# Minibinder design against a leucine-rich repeat protein from Methanobrevibacter sp.

Target sequence: MTIDELHIKLDLQYENKINILKDVAIKCNEGYLFIDSSNGHCYLFDKNGNEDDIKKIKSIGEDAFAYCENLESIEIPDSVKSIGIDAFWFCKNLKSIIIPDSVTSIRNFTFLGCTNLKSLTFKRKTIDQVKAMRNYPFGIKDESIIRCI

Starting binder sequence: MSELERRIDNLVRRYIREHRREFGSDAALLKFAQHKAHYVVIEEWDDVFDIAEAMDRVYERIKRELAQ

In silico complex, binder last:
């Protein structure tokens, strides 16, 4: 099954549940990672197109979304512990990203070239905790977009 | 064109020529060449934001050329 075939199958079967998955789909070892462009929610589908447990995603790998120009937003799954080198390198249309408190490691140049990024939000951390993380400010030029909730 | 931008442009065009057979699309080839050039110039220049700006100019120019 190709990513395009899977996308069509999911649109037909999950109308209104998986809005606008056409923009970003990534094949990975666990199957297919889809990102709903309307809210940044991630879904995992196995190689047969059946929904699988998103908790299987433990890391965002090195350059996983590098130059992913169609990615506008993403909420990182709360199973993710680390975000690799260049993971969102030159995601030029990425407007917002939410980092769960499970993430303890963000590597070099992760957001370098994200020129339209308006919000980088850390869950359940203080700004002092974020500033103490290694590699802060993670390739972000305008640190005022870095927020905590 | 700054010295940094000229350096990046030269590297990217060289990597495109050298690696053209290894990629099935111009988009994939350009992204590879940009990534490779980045890791050369971060050892030669200090300001990563100047690098990112120059890389963006090179990327958009070459992307336009490859689409013609």
């Amino acid at each position: 099954m190709t990513i395009d075939e899977l996308h069509i199958k999911l649109d037909l079967q999950y109308e209104n549940k998986i809005n606008i998955l056409k923009d970003v789909a990534i094949k990975c070892n666990e199957g297919y990672l889809f990102i709903d462009s309307s809210n940044g929610h991630c879904y995992l589908f196995d190689k047969n197109g059946n929904e699988d447990d998103i908790k299987k995603i433990k890391s965002i790998g090195e350059d996983a979304f590098a130059y992913c120009e169609n990615l506008e937003s993403i909420e990182i799954p709360d199973s993710v512990k680390s975000i690799g080198i260049d993971a969102f390198w030159f995601c030029k249309n990425l407007k917002s990203i939410i980092i769960p408190d499970s993430v303890t490691s963000i590597r070099n140049f992760t957001f370098l070239g994200c020129t339209n990024l308006k919000s980088l939000t850390f869950k359940r951390k203080t700004i002092d905790q974020v500033k103490a993380m290694r590699n802060y400010p993670f390739g972000i030029k305008d640190e005022s977009i870095i927020r905590c909730i | 064109m700054s010295e940094l931008e000229r350096r990046i442009d030269n590297l990217v065009r060289r990597y495109i020529r050298e690696h053209r057979r290894e990629f099935g699309s111009d988009a994939a080839l350009l992204k590879f060449a940009q990534h490779k050039a980045h890791y050369v110039v971060i050892e030669e220049w200090d300001d990563v934001f100047d690098i990112a700006e120059a890389m963006d100019r090179v990327y958009e120019r070459i992307k336009r050329e490859l689409a013609q």

All structures and binding outcomes here are computed predictions, not measurements.

## Helices 2 and 3 along the target's loops

Trial 1. The binder's Phe49, on helix 3, packs against the target's Leu112, Ile140 and Lys141. Does Phe49Leu improve predicted recognition of the target?

Result: No, recognition worsens sharply, and no reliable pose emerges. Leucine is hydrophobic too, but may be too small to span these residues. The starting design remains the current lead.

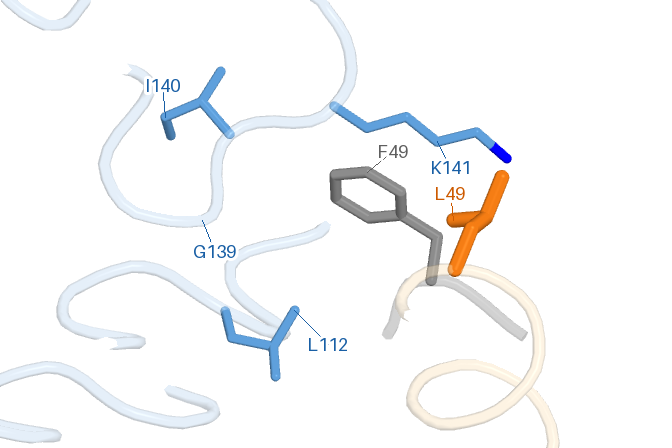
Phe49Leu overlaid on the earlier pose near target Leu112, Gly139, Ile140 and Lys141, with the old side chain gray, the new one orange and target residues blue. Each close-up shows one of several predicted models, with close polar atoms joined by dashes; a bond that most other predictions lack is treated as absent in the text.

Trial 2. Glu53, on the same helix, forms a salt bridge with the target's Lys141. Does Glu53Tyr disrupt the predicted association?

Result: Yes, association is disrupted, and the replacement is dropped. The binder's placement becomes uncertain, perhaps because a bulky neutral ring cannot replace the charge pair.

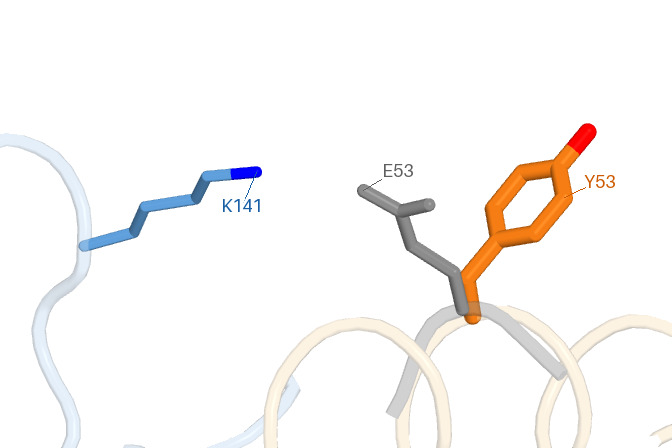
Glu53Tyr beside target Lys141.

Trial 3. Lys31, on helix 2, rests on the target's Tyr67, while Phe49 meets target Leu112, Ile140 and Lys141. Is any binding penalty predicted from Lys31Val with Phe49Ile?

Result: Yes, a large one, and neither is kept. No dependable pose is found. Losing the ring at 49 could be enough, as trial 1 suggests, but the two effects cannot be separated.

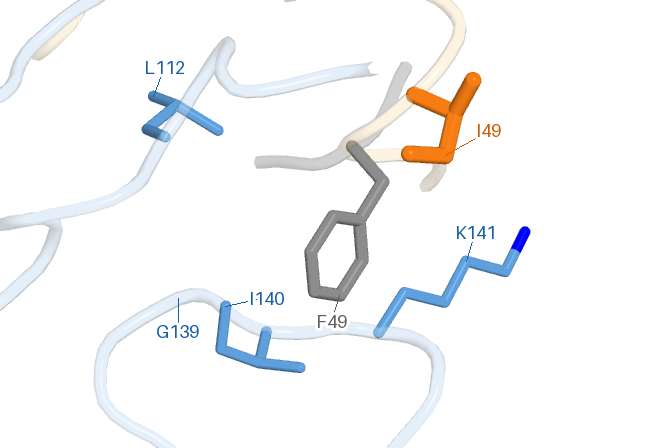
Phe49Ile near target Leu112, Ile140 and Lys141.

Trial 4. Ile42, on helix 2, touches the target's Phe109, and Ala52, on helix 3, touches its Leu112. Would swapping the current lead for the Ile42Lys, Ala52Val variant improve predicted binding?

Result: No, it is a major setback, with no settled binding mode. Lysine may bring charge into a nonpolar contact, valine may crowd a tight space, or both.

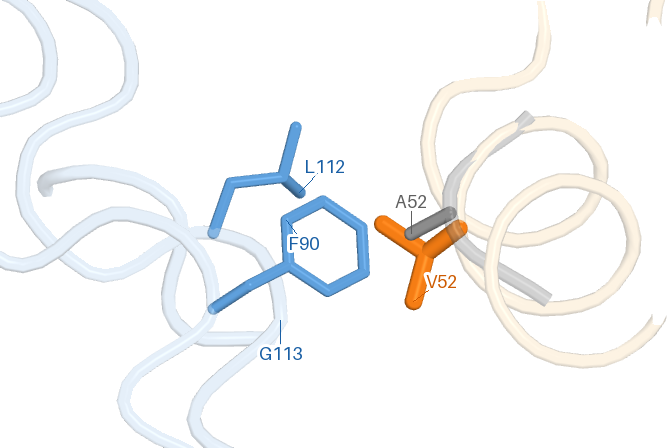
Ala52Val overlaid on the earlier pose near target Phe90 and Leu112.

Trial 5. Phe49 lies on the nonpolar surface offered by target Leu112, Ile140 and Lys141. How would you characterise the impact of Phe49Glu on the modelled bound state?

Result: It is strongly destabilised, so phenylalanine stays. The pose is unresolved. Glutamate could in principle pair with Lys141, but probably cannot make up for the ring's packing.

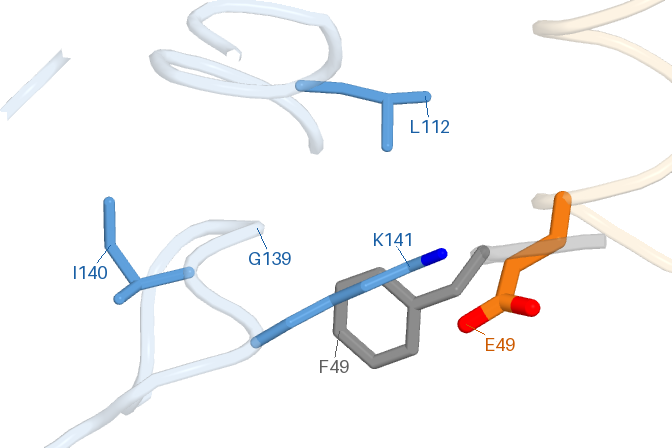
Phe49Glu near target Leu112, Ile140 and Lys141.

Trial 6. On helix 3, Val48 only grazes target Phe109 and Leu112, and Glu60 forms a salt bridge with target Lys92. Does the Val48Ile, Glu60Asp variant gain or lose predicted affinity?

Result: Neither; affinity is roughly conserved, and the current lead stands. Ile48 packs on Leu112, Asp60 keeps the bridge, and the binder's His38 reaches Phe109. Both replacements preserve side-chain character, which may explain the tolerance.

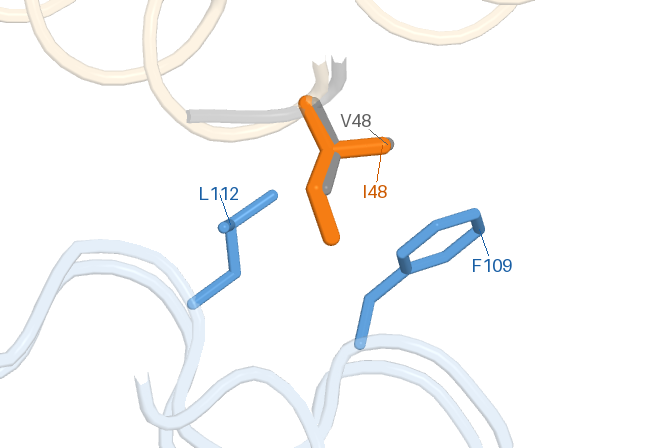
Val48Ile near target Phe109 and Leu112.

Trial 7. The binder's Glu53 pairs with target Lys141, and Asp56, a turn along helix 3, pairs with target Lys92. Does Glu53Asp with Asp56Lys improve predicted recognition?

Result: No, recognition is far worse, and both are discarded. No convincing complex is modelled. Reversing the charge opposite Lys92 looks more damaging than shortening an acid, though this trial cannot tell them apart.

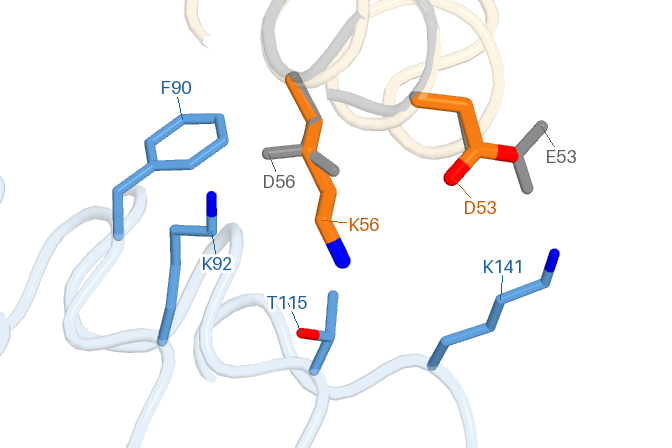
Glu53Asp and Asp56Lys overlaid on the earlier pose near target Phe90, Lys92 and Lys141.

Trial 8. The methyl group of the binder's Ala52 sits against target Leu112. Does Ala52Ser disrupt the predicted association?

Result: Yes, association is disrupted, and alanine stays. The pose becomes doubtful. Serine is barely larger, so the likely cost is a hydroxyl group in nonpolar surroundings.

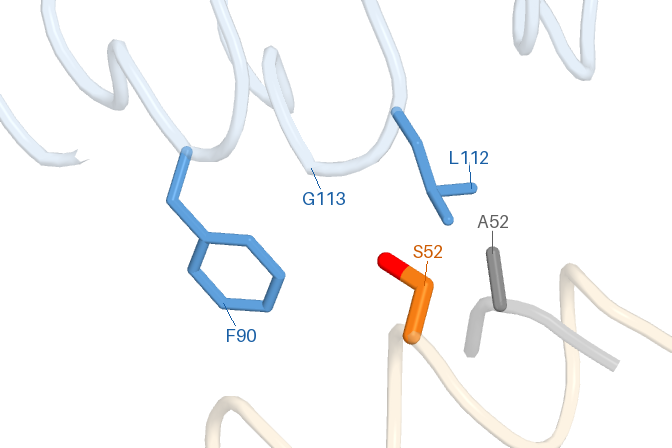
Ala52Ser near target Phe90 and Leu112.

Trial 9. The binder's Asp56 offers a negative charge to target Lys92. Is any binding penalty predicted from Asp56Lys alone?

Result: Yes, a heavy one, and it is rejected. The binder has no clear placement, plausibly because attraction has become repulsion. This replacement could account for trial 7 by itself.

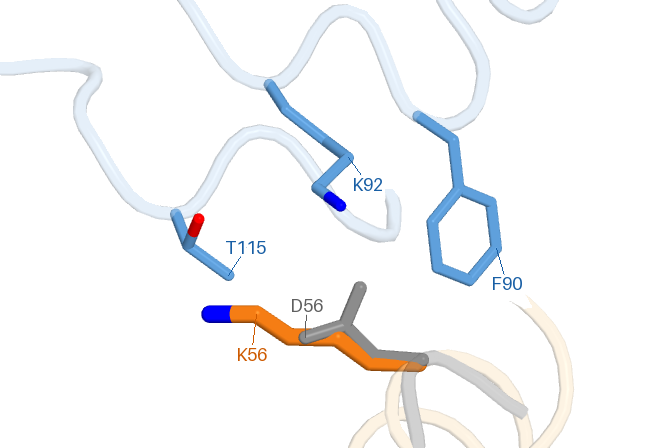
Asp56Lys overlaid on the earlier pose near target Phe90 and Lys92.

Trial 10. The binder's Ile42 and Ala52 contact target Phe109 and Leu112, respectively. Would moving to the Ile42Phe, Ala52Lys variant improve predicted binding?

Result: No, it is a severe setback, and the current lead is retained. No trustworthy pose appears. Lysine at 52 would add bulk and charge where even serine is costly, so phenylalanine at 42 cannot be judged separately.

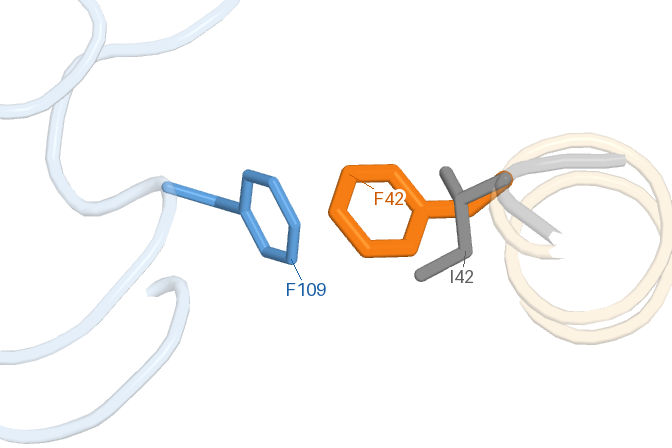
Ile42Phe overlaid on the earlier pose beside target Phe109.

Trial 11. The binder's Ile42 makes a hydrophobic contact with target Phe109. What is the impact of Ile42Lys alone on the modelled bound state?

Result: It is greatly destabilised, so isoleucine stays. The pose is again indeterminate, suggesting that Phe109 needs a nonpolar partner. This could explain trial 4, leaving the effect of Ala52Val unknown.

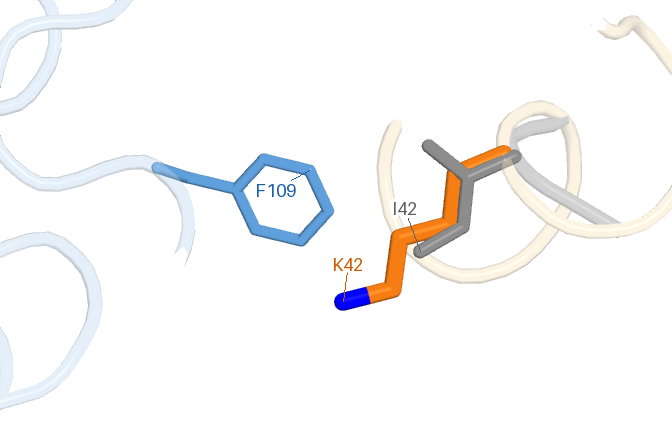
Ile42Lys overlaid on the earlier pose beside target Phe109.

Trial 12. His38, on helix 2, packs on target Trp89, and Phe49 covers target Leu112, Ile140 and Lys141. Does the His38Asn, Phe49Tyr variant gain or lose predicted affinity?

Result: It loses a great deal and is set aside. No firm pose is obtained. Asparagine removes a ring beside Trp89 and tyrosine adds a hydroxyl near hydrophobic residues; either could be responsible.

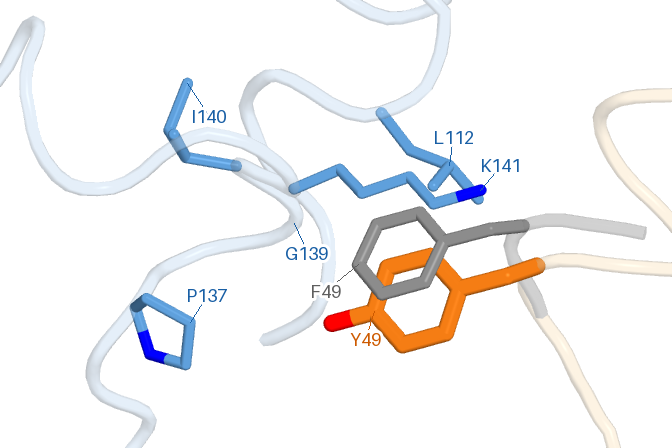
Phe49Tyr near target Leu112, Pro137, Ile140 and Lys141.

## Around the target's Asp86 and Trp89

Trial 13. His35, on helix 2, hydrogen-bonds to target Asp86 and packs on target Trp89. Does His35Lys improve predicted recognition?

Result: Yes, recognition improves, and this variant becomes the current lead. Lys35 forms salt bridges with target Asp63 and Asp86 while still lying against Trp89, and the binder's Tyr39 gains contact with target Phe109. A long, positively charged side chain probably suits this acidic patch better than a mostly neutral histidine.

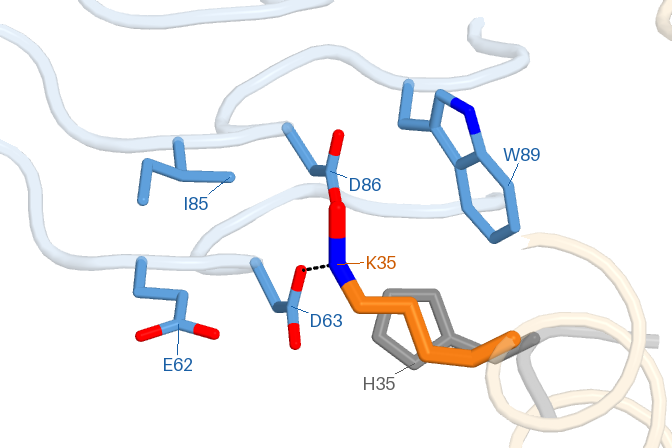
His35Lys among target Glu62, Asp63, Asp86 and Trp89.

Trial 14. The binder's His38 leans on target Trp89. Does His38Phe disrupt the predicted association?

Result: No, association is promoted, and Phe38 joins the current lead. It packs on target Trp89, Phe109 and Leu112, and the binder's Val48 now packs on the latter two as well. A nonpolar ring seems to knit these residues into one hydrophobic cluster.

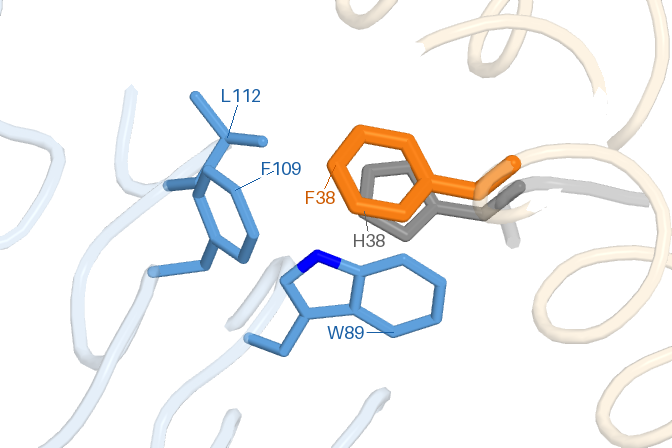
His38Phe among target Trp89, Phe109 and Leu112.

## The flanking lysines, Lys92 and Lys141

Trial 15. The binder's Glu60 bridges to target Lys92 but also lies near the like-charged target Glu69. Is any binding penalty predicted from Glu60Gln?

Result: None to speak of, and no bonus either, so Glu60 stays. Gln60 hydrogen-bonds to Glu69, while the salt bridge and the bond from binder Tyr59 to Glu69 disappear. Relief from repulsion may roughly offset these losses.

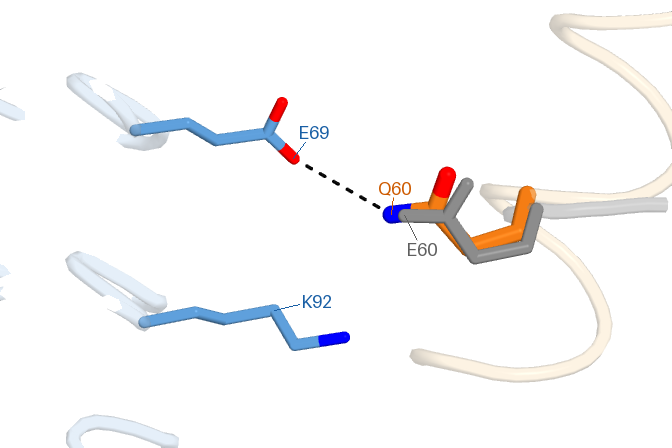
Glu60Gln near target Glu69 and Lys92.

Trial 16. In the current lead, Phe49 contacts target Leu112, Gly139, Ile140 and Lys141. Would swapping to the Phe49Met variant improve predicted binding?

Result: No, it is a setback, and Phe49 is retained. Methionine keeps Leu112 and Lys141 but loses Gly139 and Ile140. Its slender chain apparently covers less of the loop than the ring does.

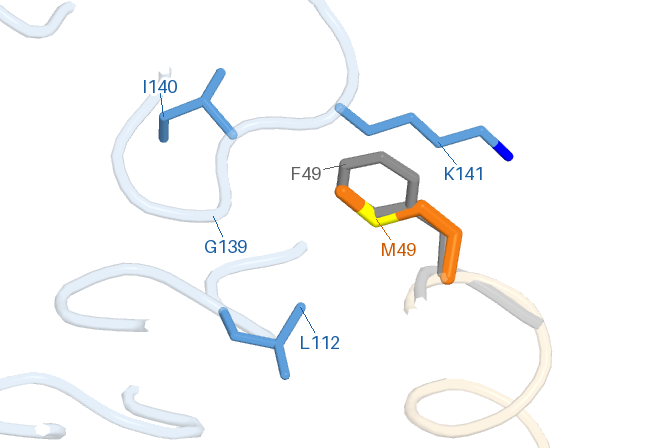
Phe49Met near target Leu112, Gly139, Ile140 and Lys141.

## The aromatic patch and the Leu112 pocket

Trial 17. Asn10, on helix 1, has no consistent target contact, while Met55, on helix 3, packs on target Trp89 and Phe90. How do Asn10Asp and Met55Leu together affect the modelled bound state?

Result: It is stabilised, and both enter the current lead. Asp10 makes no lasting contact, and Leu55 keeps the same partners. Binder Tyr39 gains packing on target Asp86, while binder Ala52 loses a contact with Phe90. The contacts do not clearly explain the gain, and neither replacement can claim it alone.

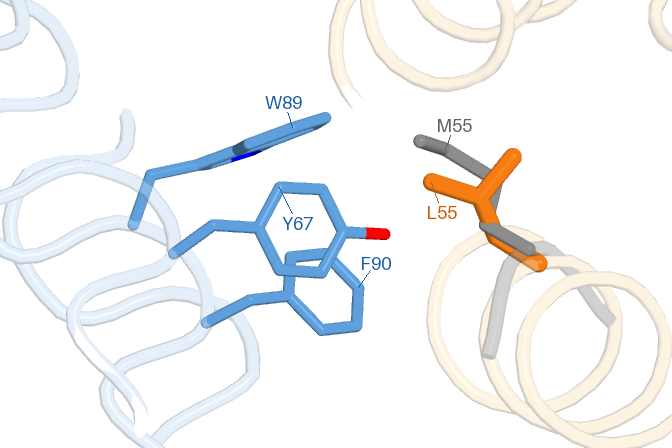
Met55Leu near target Tyr67, Trp89 and Phe90.

Trial 18. On helix 2, Lys31 and Gln34 both pack on target Tyr67, and Gln34 also hydrogen-bonds to it. Does the Lys31Leu, Gln34Ala variant gain or lose predicted affinity?

Result: It gains affinity and becomes the current lead. Leu31 packs on target Ala66, Tyr67 and Trp89, while Ala34 just brushes Trp89. Tyr67 picks up packing from binder Leu55 and a hydrogen bond from binder Asp56, and Ala52 regains target Phe90. The Glu53 bridge to target Lys141 is lost, as are Tyr59's contacts with target Glu69. Better enclosure of Tyr67 may outweigh these losses, with credit belonging to the pair.

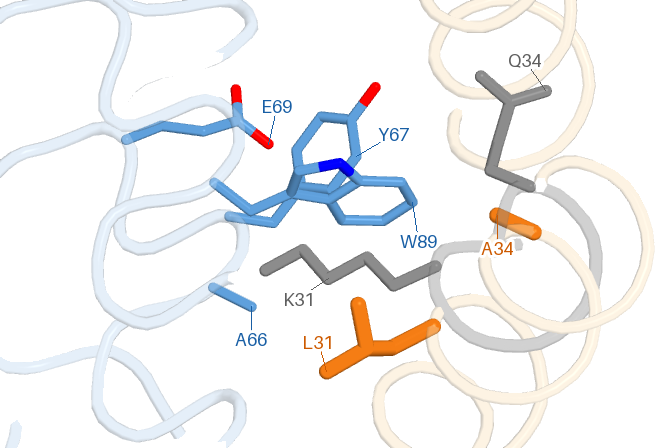
Lys31Leu and Gln34Ala near target Ala66, Tyr67, Glu69 and Trp89.

Trial 19. The binder's Phe49 still packs on target Leu112, Ile140 and Lys141. Does Phe49Leu improve predicted recognition in this background?

Result: No, recognition worsens, though less sharply than in trial 1, and phenylalanine stays. Leu49 reaches only Lys141, again suggesting too small a side chain. The remodelled interface may be what now preserves a pose.

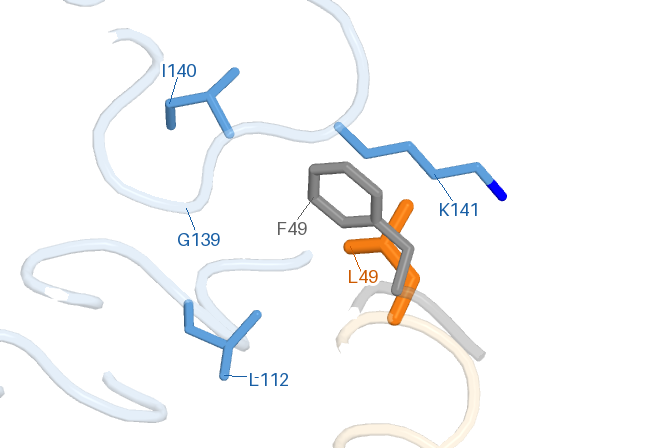
Phe49Leu near target Leu112, Gly139, Ile140 and Lys141.

## What this target wants from a binder

The best design comes from trial 18 and carries Asn10Asp, Lys31Leu, Gln34Ala, His35Lys, His38Phe and Met55Leu. It has a confidently modelled interface and is predicted to bind far better than the starting design.

Final binder sequence: MSELERRIDDLVRRYIREHRREFGSDAALLLFAAKKAFYVVIEEWDDVFDIAEALDRVYERIKRELAQ

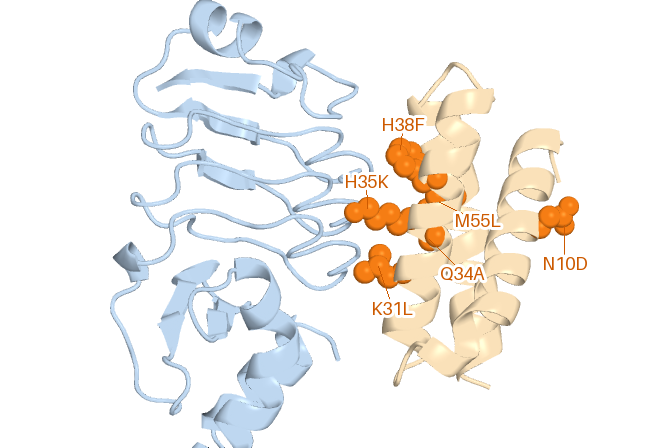
The final complex, with the target pale blue, the binder pale orange and side chains that differ from the start as orange spheres.

The predictions favor a hydrophobic face built from helices 2 and 3. Binder Phe38, Ile42, Val48, Phe49 and Ala52 cover the target surface around Phe109, Leu112 and Ile140, with phenylalanine preferred at 38 and 49 and a small nonpolar residue at 52. Binder Leu31 and Leu55 extend the packing over target Tyr67 and Trp89, though each arrived with a second replacement.

Around this face, they favor complementary charges: binder Lys35 against target Glu62, Asp63 and Asp86, and binder Asp56 against target Lys92. Binder Tyr39 bonds to Asp86 and Lys63 pairs with target Glu69, but neither was varied. Position 60 appears tolerant, and the bridge from Glu53 is absent in the final model.

The predictions argue against lysine at binder positions 42 and 56, serine at 52, tyrosine at 53, and giving up Phe49, where leucine, methionine and glutamate each lower expected affinity on their own.